A nanobody against Cas2 from Microvenator marinus

The target was the CRISPR-associated endoribonuclease Cas2 from Microvenator marinus, and the binder was a 120-residue nanobody. All structures and outcomes here came from computation, not experiment.

Target sequence: MMRIGINRIIITYDICDDSRRTDIFECLKGFGEHIQYSVFCVELNEISMTRLQAKLAELIQHDEDQVLFFDLGPVQGRGSNAVTAIGKPFKAGTRRAFVL

Starting nanobody: QVQLQESGGGLVQAGGSLRLSCAASGSTSRINFMGWYRQAPGKEREQVAGINFLDDTSYADSVKGRFTISRDNDTVYLQMNSLKPEDTAVYYCAASRSGFARYASDYNYWGQGTQVTVSS

Predicted complex (target, then binder):
């Protein structure tokens, strides 16, 4: 059995163009929970995270846009308790497969 | 603009195999999800299989264990094994800009279709 850790990661983005911002949002919808405006929570292993970062890098304008990745640590460890919420509760996202 | 071209359809005996291909061309950097649909005569189009750019896959219950979707860059394949007469249909490739595609309306681009006929 391959031992690949899954980390909880908060992704935030500040995209200058409306069309590119929609591209980022649409991409991230498949892989995590949209928890606030321009904020997603994903739970991915290192390989999947690297591939997601590469895809997002293709979508942004590097001298105008910013995407930040806050690695909270393993979901079965530090990442499980890294977020404290006031108001609406925090709901961690899960990777979505499409449903047939 | 994205263009999808299916190939690999044809006539096959029950129990046989076929491999469908769908090549995406054009502005493909925004394609995050691709899938296969099929439509038999007189029936509604139904989703068969899908795959995202992280290679997560999903299948309709009617094909699970017999069909395998896979991806190589902008080309998606559907390996169809243990084919049955009820698999006879036109198979369509579809692509979405969304990383999550659940319904036909979530797909932005559709191919022209390729006929698969499974004889008894």
């Amino acid at each position: 059995m391959m031992r690949i850790g899954i980390n909880r990661i908060i992704i935030t983005y500040d995209i200058c163009d409306d069309s590119r911002r929609t591209d980022i949002f649409e991409c991230l919808k498949g892989f995590g929970e949209h928890i606030q405006y321009s904020v997603f929570c994903v739970e991915l292993n290192e390989i999947s995270m690297t591939r997601l970062q590469a895809k997002l890098a293709e979508l942004i304008q590097h001298d105008e846009d910013q995407v930040l990745f806050f690695d909270l640590g393993p979901v079965q460890g530090r990442g499980s308790n890294a977020v404290t919420a006031i108001g609406k509760p925090f709901k961690a996202g899960t990777r979505r497969a499409f449903v047939l | 603009q994205v263009q999808l071209q299916e190939s690999g359809g044809g006539l096959v005996q029950a129990g046989g195999s076929l491999r469908l291909s769908c090549a995406a061309s054009g502005s493909t950097s925004r394609i995050n999800f691709m899938g296969w649909y099929r439509q038999a005569p007189g029936k509604e189009r139904e989703q068969v299989a899908g795959i995202n750019f992280l290679d997560d896959t999903s299948y309709a219950d009617s094909v699970k264990g017999r069909f395998t979707i896979s991806r190589d860059n902008d080309t998606v394949y559907l390996q169809m094994n243990s084919l049955k007469p009820e698999d006879t249909a036109v198979y369509y490739c579809a692509a979405s800009r969304s990383g999550f595609a659940r319904y036909a309306s979530d797909y932005n681009y559709w191919g022209q279709g390729t006929q698969v006929t499974v004889s008894s």

Residues are numbered sequentially along each chain, not by an antibody scheme. The starting design sat across two target helices. In its CDR1 loop, Arg30 formed a salt bridge with target Asp23, while Asn32 and the backbones of Ser29 and Ile31 hydrogen-bonded to target Lys55. In CDR2, Phe53 and Leu54 flanked target Phe31, and Asp55 paired with target Arg51. CDR3 reached target Glu26 and Ala97.

1. With arginine in place of Ser29 and tryptophan in place of Phe100, the complex was predicted to form more readily. Arg29 kept the backbone bond to target Lys55 and added a hydrogen bond to target Glu58's backbone. Phe100 had rested on target Ala97, whereas Trp100 lay against target Gly30, and the backbones of binder residues 99 and 100 now bonded to that of target Lys29. Either mutation could have helped, and both entered the running best.

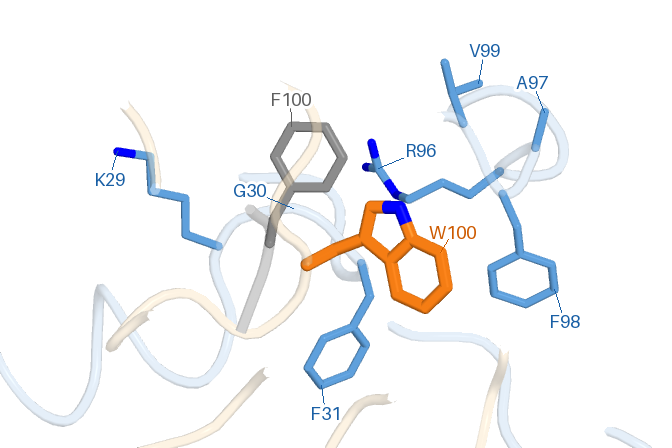
Tryptophan in place of Phe100 near target Lys29, Gly30 and Ala97, with the old side chain gray, the new one orange and target residues blue. Dashes in these pictures mark polar contacts in a single prediction; the discussion ignores those that don't recur across predictions.

2. For the variant with tryptophan in place of both Ile31 and Asp55, predicted affinity fell sharply. Ile31's backbone had bonded to target Lys55, and Asp55 had paired with target Arg51. No reliable binding arrangement emerged, so the contacts could not show which bulky ring was responsible.

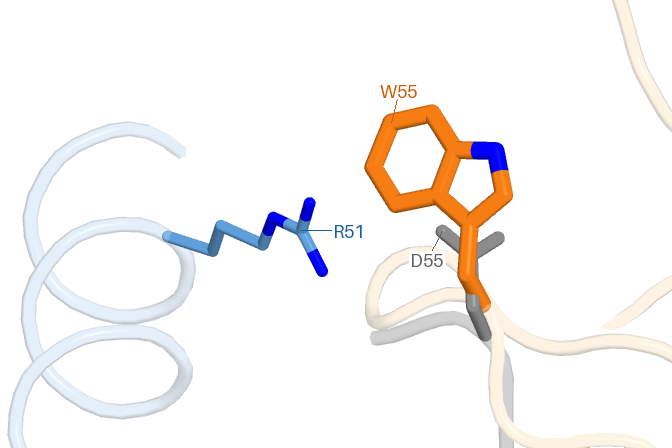
Tryptophan in place of Asp55, beside target Arg51.

3. The variant with isoleucine in place of Phe53 and tyrosine in place of Ser58 was a weaker predicted binder than the running best. Ile53 kept target Phe31 and Lys55 but lost Cys27 and Leu52, while Tyr58 touched target Phe98 as serine had. Binder Gly99 also lost its backbone bonds, suggesting that the disturbance spread to CDR3.

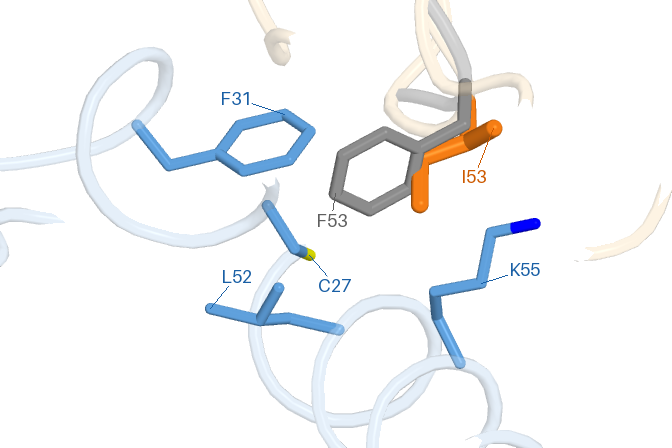
Isoleucine in place of Phe53, among target Cys27, Phe31, Leu52 and Lys55.

4. With arginine in place of Asp56 and tyrosine in place of Ser58, the modelled complex formed less readily. Position 56, previously without a stable contact, reached target Phe98, while position 58 let go of it. The nanobody shifted, and the backbone bonds from Leu54 to target Arg51 and from Trp100 to target Lys29 disappeared, probably outweighing the new contact.

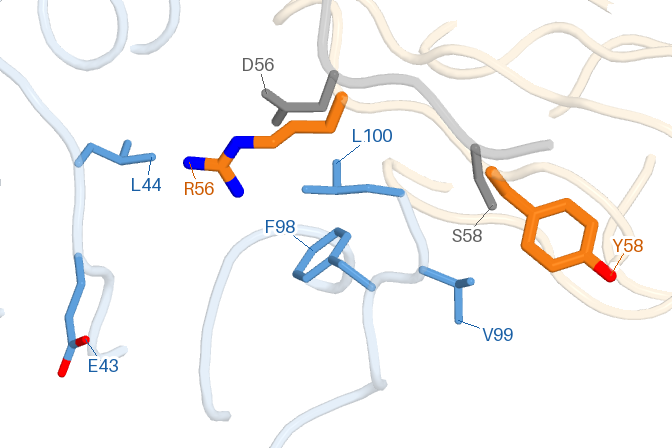
Arginine in place of Asp56 and tyrosine in place of Ser58, near target Leu44, Phe98 and Leu100.

5. For tryptophan in place of Arg30 together with tyrosine in place of Leu54, computed affinity dropped steeply, and the nanobody found no convincing placement. Arg30 had paired with target Asp23, and Leu54 had fitted among target Phe31, Ser48 and Arg51. Lost charge pairing, crowding or both could have been responsible.

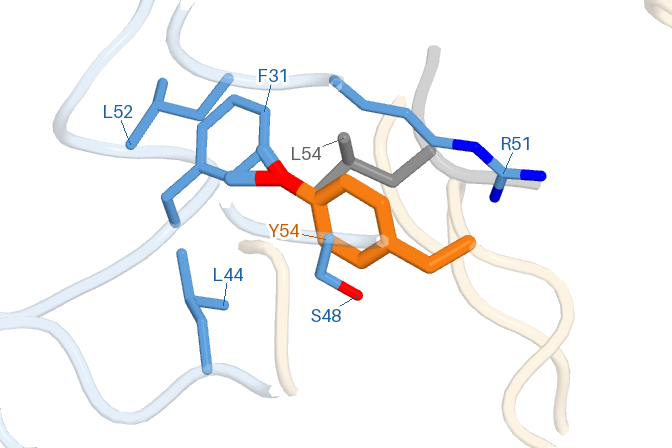
Tyrosine in place of Leu54, among target Phe31, Ser48 and Arg51.

6. Tyrosine in place of Ser98 gave a stronger predicted binder, which became the running best. Serine had hydrogen-bonded to the backbone of target Lys29; tyrosine instead lay against target Glu26 and Lys29. Its ring plausibly covered the hydrocarbon stems of these charged residues, more than repaying the lost bond and some lost CDR2 packing.

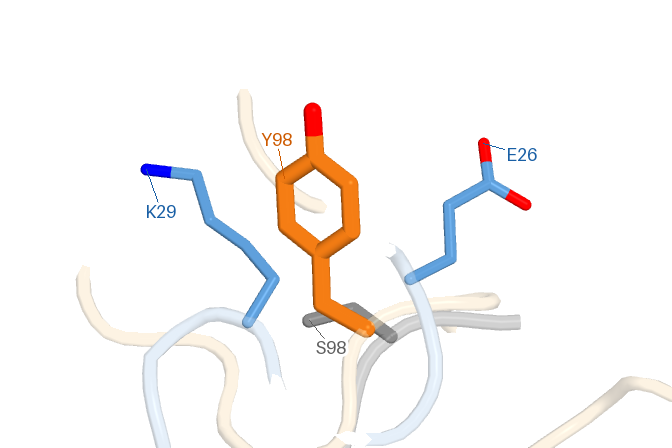
Tyrosine in place of Ser98, beside target Glu26 and Lys29.

7. With leucine in place of Asn32 and serine in place of Asn52, the complex was expected to form far less readily. Position 52 only grazed target Phe31 either way. Leu32 still touched target Cys27 but could not hydrogen-bond to target Lys55, and binder Arg29 lost its bond to that lysine too. Position 32 seemed the likelier cause, though it was not isolated here.

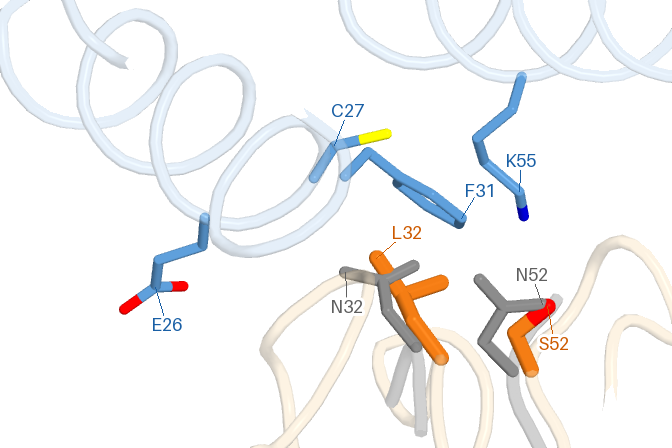
Leucine in place of Asn32 and serine in place of Asn52, near target Cys27, Phe31 and Lys55.

8. For valine in place of Leu54, predicted affinity declined. Valine kept the packing on target Phe31 and Arg51 and the backbone bond to Arg51, and even added target Ser48. The contacts did not explain the decline; perhaps the shorter, branched side chain filled the space less well.

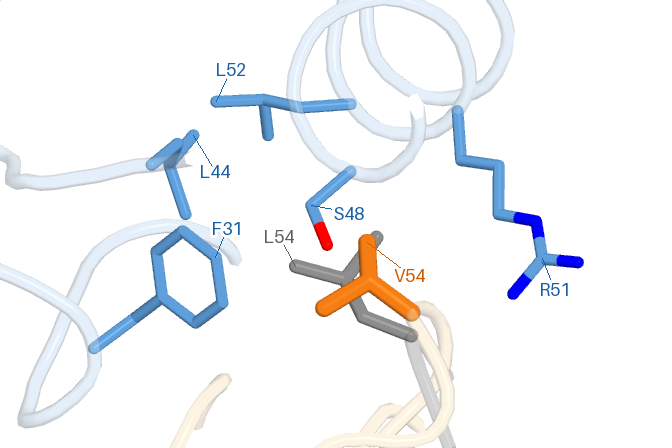
Valine in place of Leu54, among target Phe31, Ser48 and Arg51.

9. The variant with isoleucine in place of Phe53 and leucine in place of Tyr98 was a much weaker binder in the model. Leu98 retained tyrosine's partners, target Glu26 and Lys29, but Ile53 traded target Cys27 and Leu52 for Phe31. Binder Gly99 and Trp100 both lost their backbone bonds to target Lys29, suggesting a loosened CDR3.

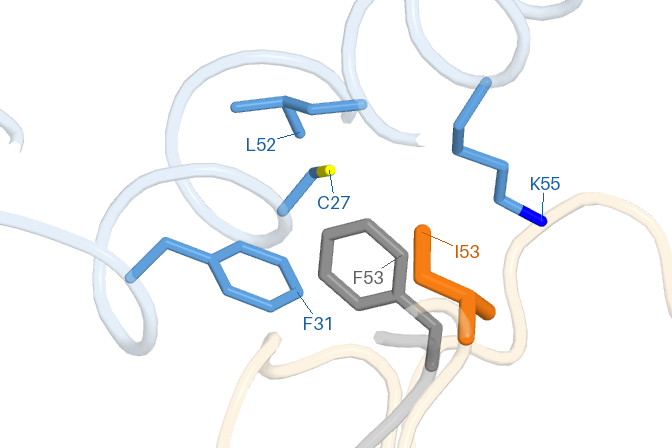
Isoleucine in place of Phe53, near target Cys27, Phe31, Leu52 and Lys55.

10. With glutamine in place of Asn32, the predicted complex formed far less readily. Glutamine stayed against target Cys27 and touched target Lys55, but the hydrogen bond to that lysine was gone. It carries the same amide one carbon further out, so the site apparently needed exact reach as well as polarity.

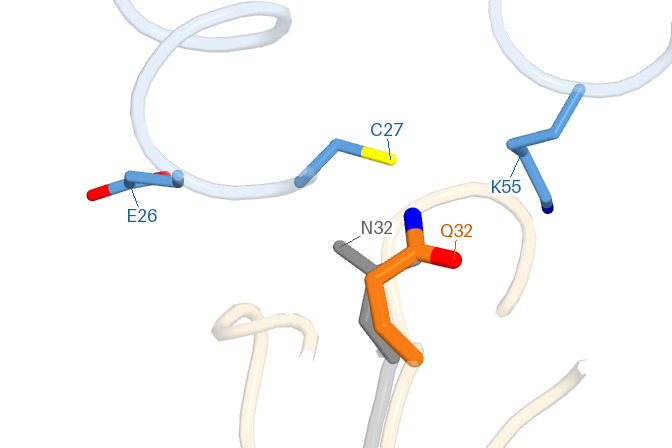
Glutamine in place of Asn32, beside target Cys27 and Lys55.

11. For glutamine in place of Leu54 combined with tryptophan in place of Tyr98, modelled affinity fell heavily. No trustworthy complex remained to inspect. A polar amide may have suited target Phe31 poorly, or the larger ring may have fitted badly against target Glu26 and Lys29.

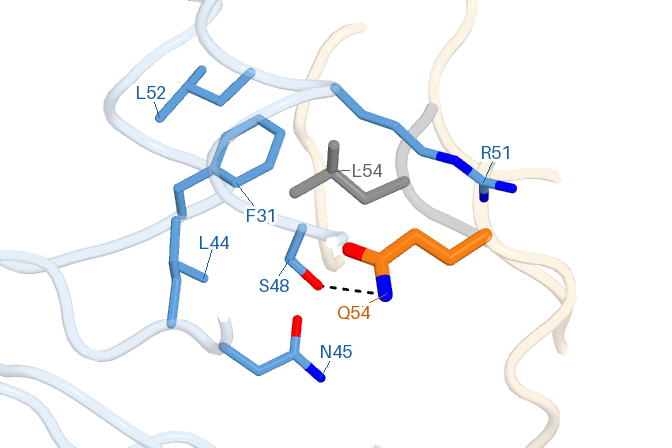
Glutamine in place of Leu54, near target Phe31, Ser48 and Arg51.

12. Isoleucine in place of Phe53, alone, made a far weaker predicted binder than the running best. Again target Cys27 and Leu52 were given up for Phe31, and binder Asn32 lost its hydrogen bond to target Lys55. The flat ring apparently bridged the two helices in a way isoleucine could not.

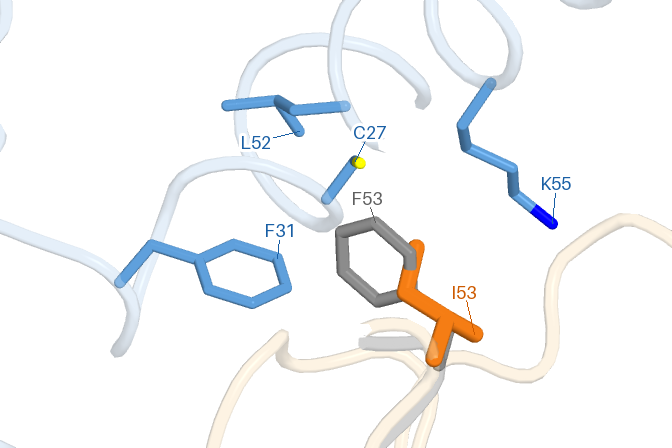
Isoleucine in place of Phe53, with target Cys27, Phe31, Leu52 and Lys55.

13. With leucine in place of Tyr59 and asparagine in place of Arg97, the complex was predicted to form about as readily. Position 59 lost a marginal contact with target Phe98. Asn97 still touched target Glu26 but made no salt bridge, suggesting that this charge pair contributed little. Neither mutation was kept.

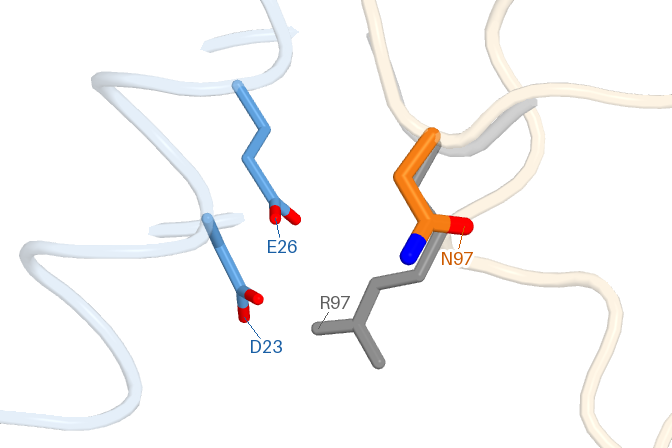
Asparagine in place of Arg97, near target Asp23 and Glu26.

14. For tyrosine in place of Asp55 and tryptophan in place of Asp56, predicted affinity improved, and both joined the running best. Tyr55 replaced the salt bridge to target Arg51 with packing against it. Asp56 had only brushed target Phe31, whereas Trp56 covered target Phe31, Leu44 and Ser48 and hydrogen-bonded to that serine. Burying this largely nonpolar patch probably helped, though the two mutations were not separated.

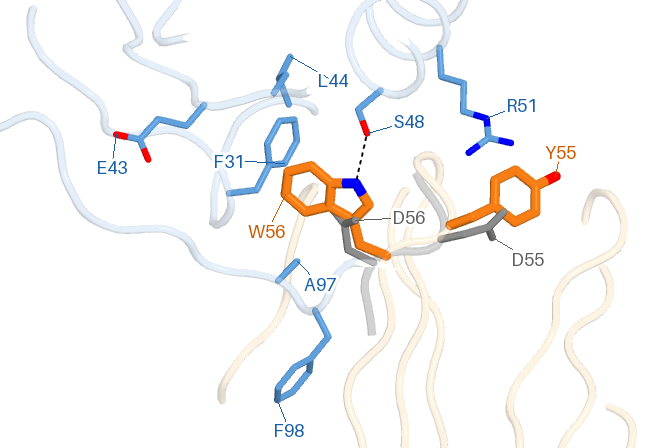
Tryptophan in place of Asp56 and tyrosine in place of Asp55, near target Phe31, Leu44, Ser48 and Arg51.

15. The variant with leucine in place of Thr57 and serine in place of Gly99 was expected to bind much more weakly. Position 57 remained peripheral. Ser99 kept the backbone bond to target Glu26 and reached target Cys27 and Phe31, but both it and Trp100 lost their bonds to target Lys29. Trp56 also left target Ser48. A side chain may have crowded a spot where glycine let the backbones meet.

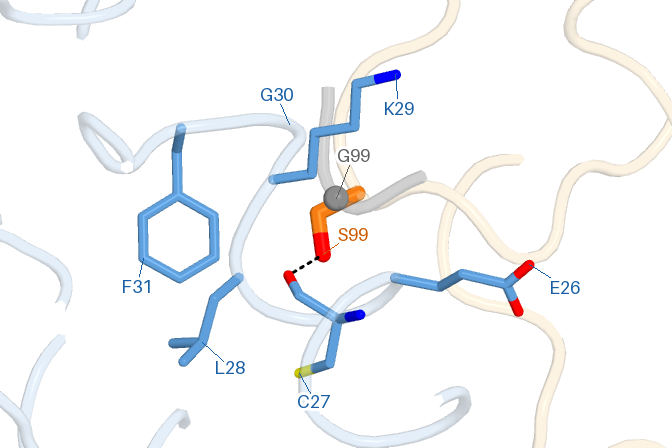
Serine in place of Gly99, near target Glu26, Cys27, Lys29 and Phe31.

16. With leucine in place of Phe53, the computed complex formed far less readily. Phenylalanine had touched target Cys27, Phe31, Leu52 and Lys55; leucine kept only Lys55. As with isoleucine, hydrophobic character without the ring's size and shape seemed insufficient.

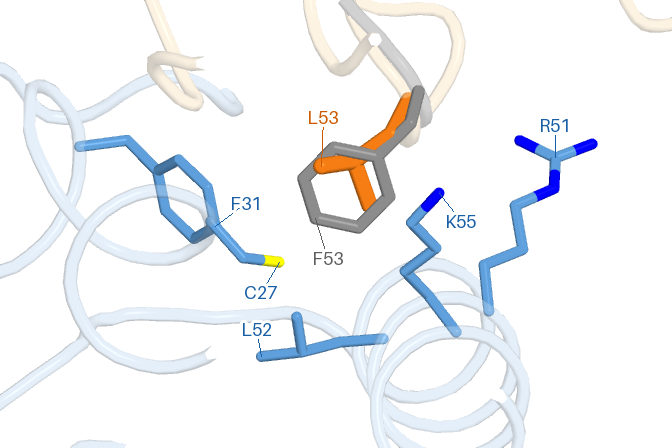
Leucine in place of Phe53, among target Cys27, Phe31, Leu52 and Lys55.

17. For glutamine in place of Leu54 with serine in place of Arg97, predicted affinity plunged, leaving no credible docking. Leu54 had been nestled among target Phe31, Ser48, Arg51 and Leu52. Since losing Arg97's salt bridge to target Glu26 had been tolerated in variant 13, suspicion fell mainly on glutamine.

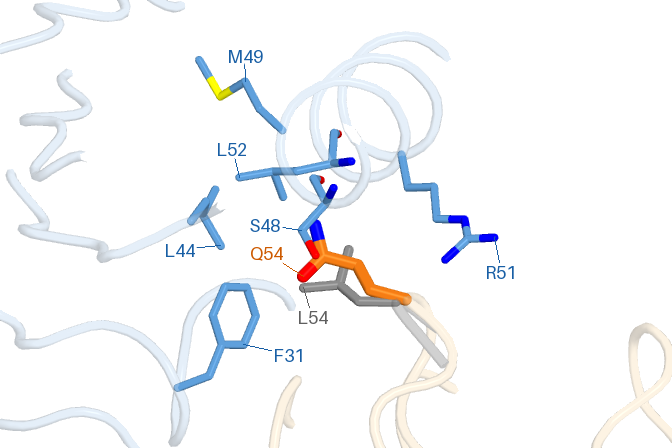
Glutamine in place of Leu54, laid onto the earlier design's pose near target Phe31, Ser48, Arg51 and Leu52.

18. Threonine in place of Arg29 plus tyrosine in place of Leu54 gave a far weaker predicted binder, with no dependable placement. Arg29 had contacted target Lys55 and Glu58, and threonine would have less reach. Tyr54 was shared with variant 5, hinting that its ring crowded the pocket.

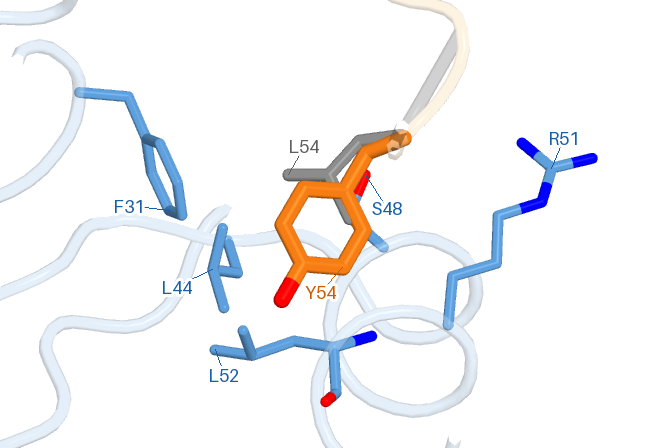
Tyrosine in place of Leu54, laid onto the earlier design's pose near target Phe31, Ser48, Arg51 and Leu52.

19. With tryptophan in place of Leu54 and histidine in place of Tyr98, the modelled complex formed far less readily, and its geometry was uncertain. Tryptophan may have overfilled leucine's pocket beside target Phe31, although histidine could also have covered target Glu26 and Lys29 less well than tyrosine.

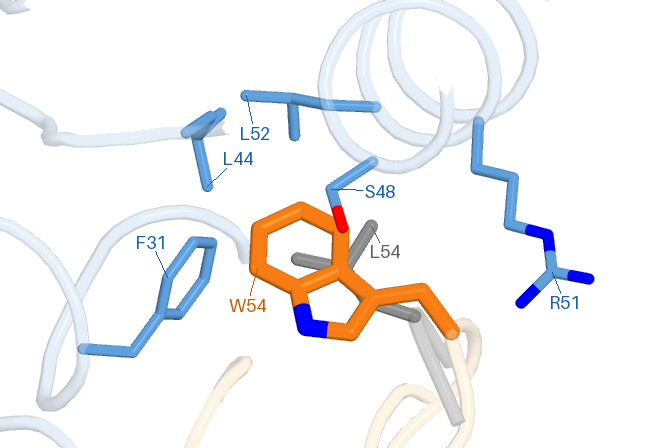
Tryptophan in place of Leu54, among target Phe31, Ser48, Arg51 and Leu52.

The overall best was variant 14, carrying Arg29, Tyr55, Trp56, Tyr98 and Trp100. It was predicted to bind far better than the starting design, with a confidently modelled interface, although binder Arg102 sat near the like-charged target Arg96.

Final nanobody: QVQLQESGGGLVQAGGSLRLSCAASGSTRRINFMGWYRQAPGKEREQVAGINFLYWTSYADSVKGRFTISRDNDTVYLQMNSLKPEDTAVYYCAASRYGWARYASDYNYWGQGTQVTVSS

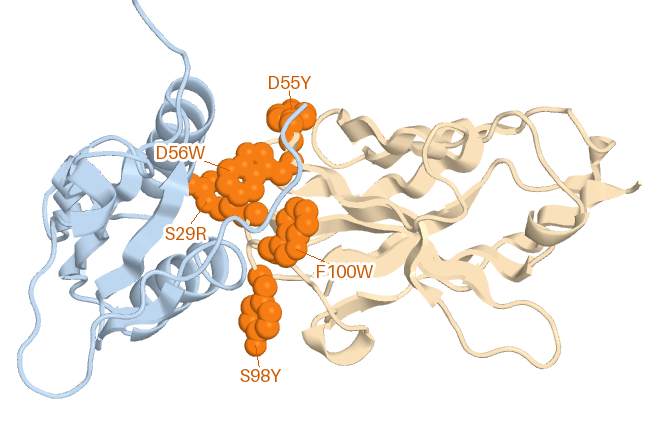
The whole final complex, with the target pale blue, the binder pale orange and side chains that differ from the start as orange spheres.

The predictions favored a close-fitting hydrophobic core around target Phe31: phenylalanine at binder position 53, reaching target Cys27 and Leu52, and leucine at 54. Beside these, they favored asparagine at 32 to hydrogen-bond with target Lys55, and glycine at 99 for backbone pairing with target Glu26 and Lys29.

Around that core, they favored tyrosine at 98 and, as pairs, Tyr55 with Trp56 and Arg29 with Trp100. Arg30's salt bridge to target Asp23 was retained but never tested alone, while those from positions 55 and 97 appeared dispensable. The changes to avoid, by these predictions, were aliphatic replacements at 53, a longer or nonpolar residue at 32 and valine at 54. Polar or aromatic residues at 54 and serine at 99 also looked unfavorable, though they were seen only alongside other mutations.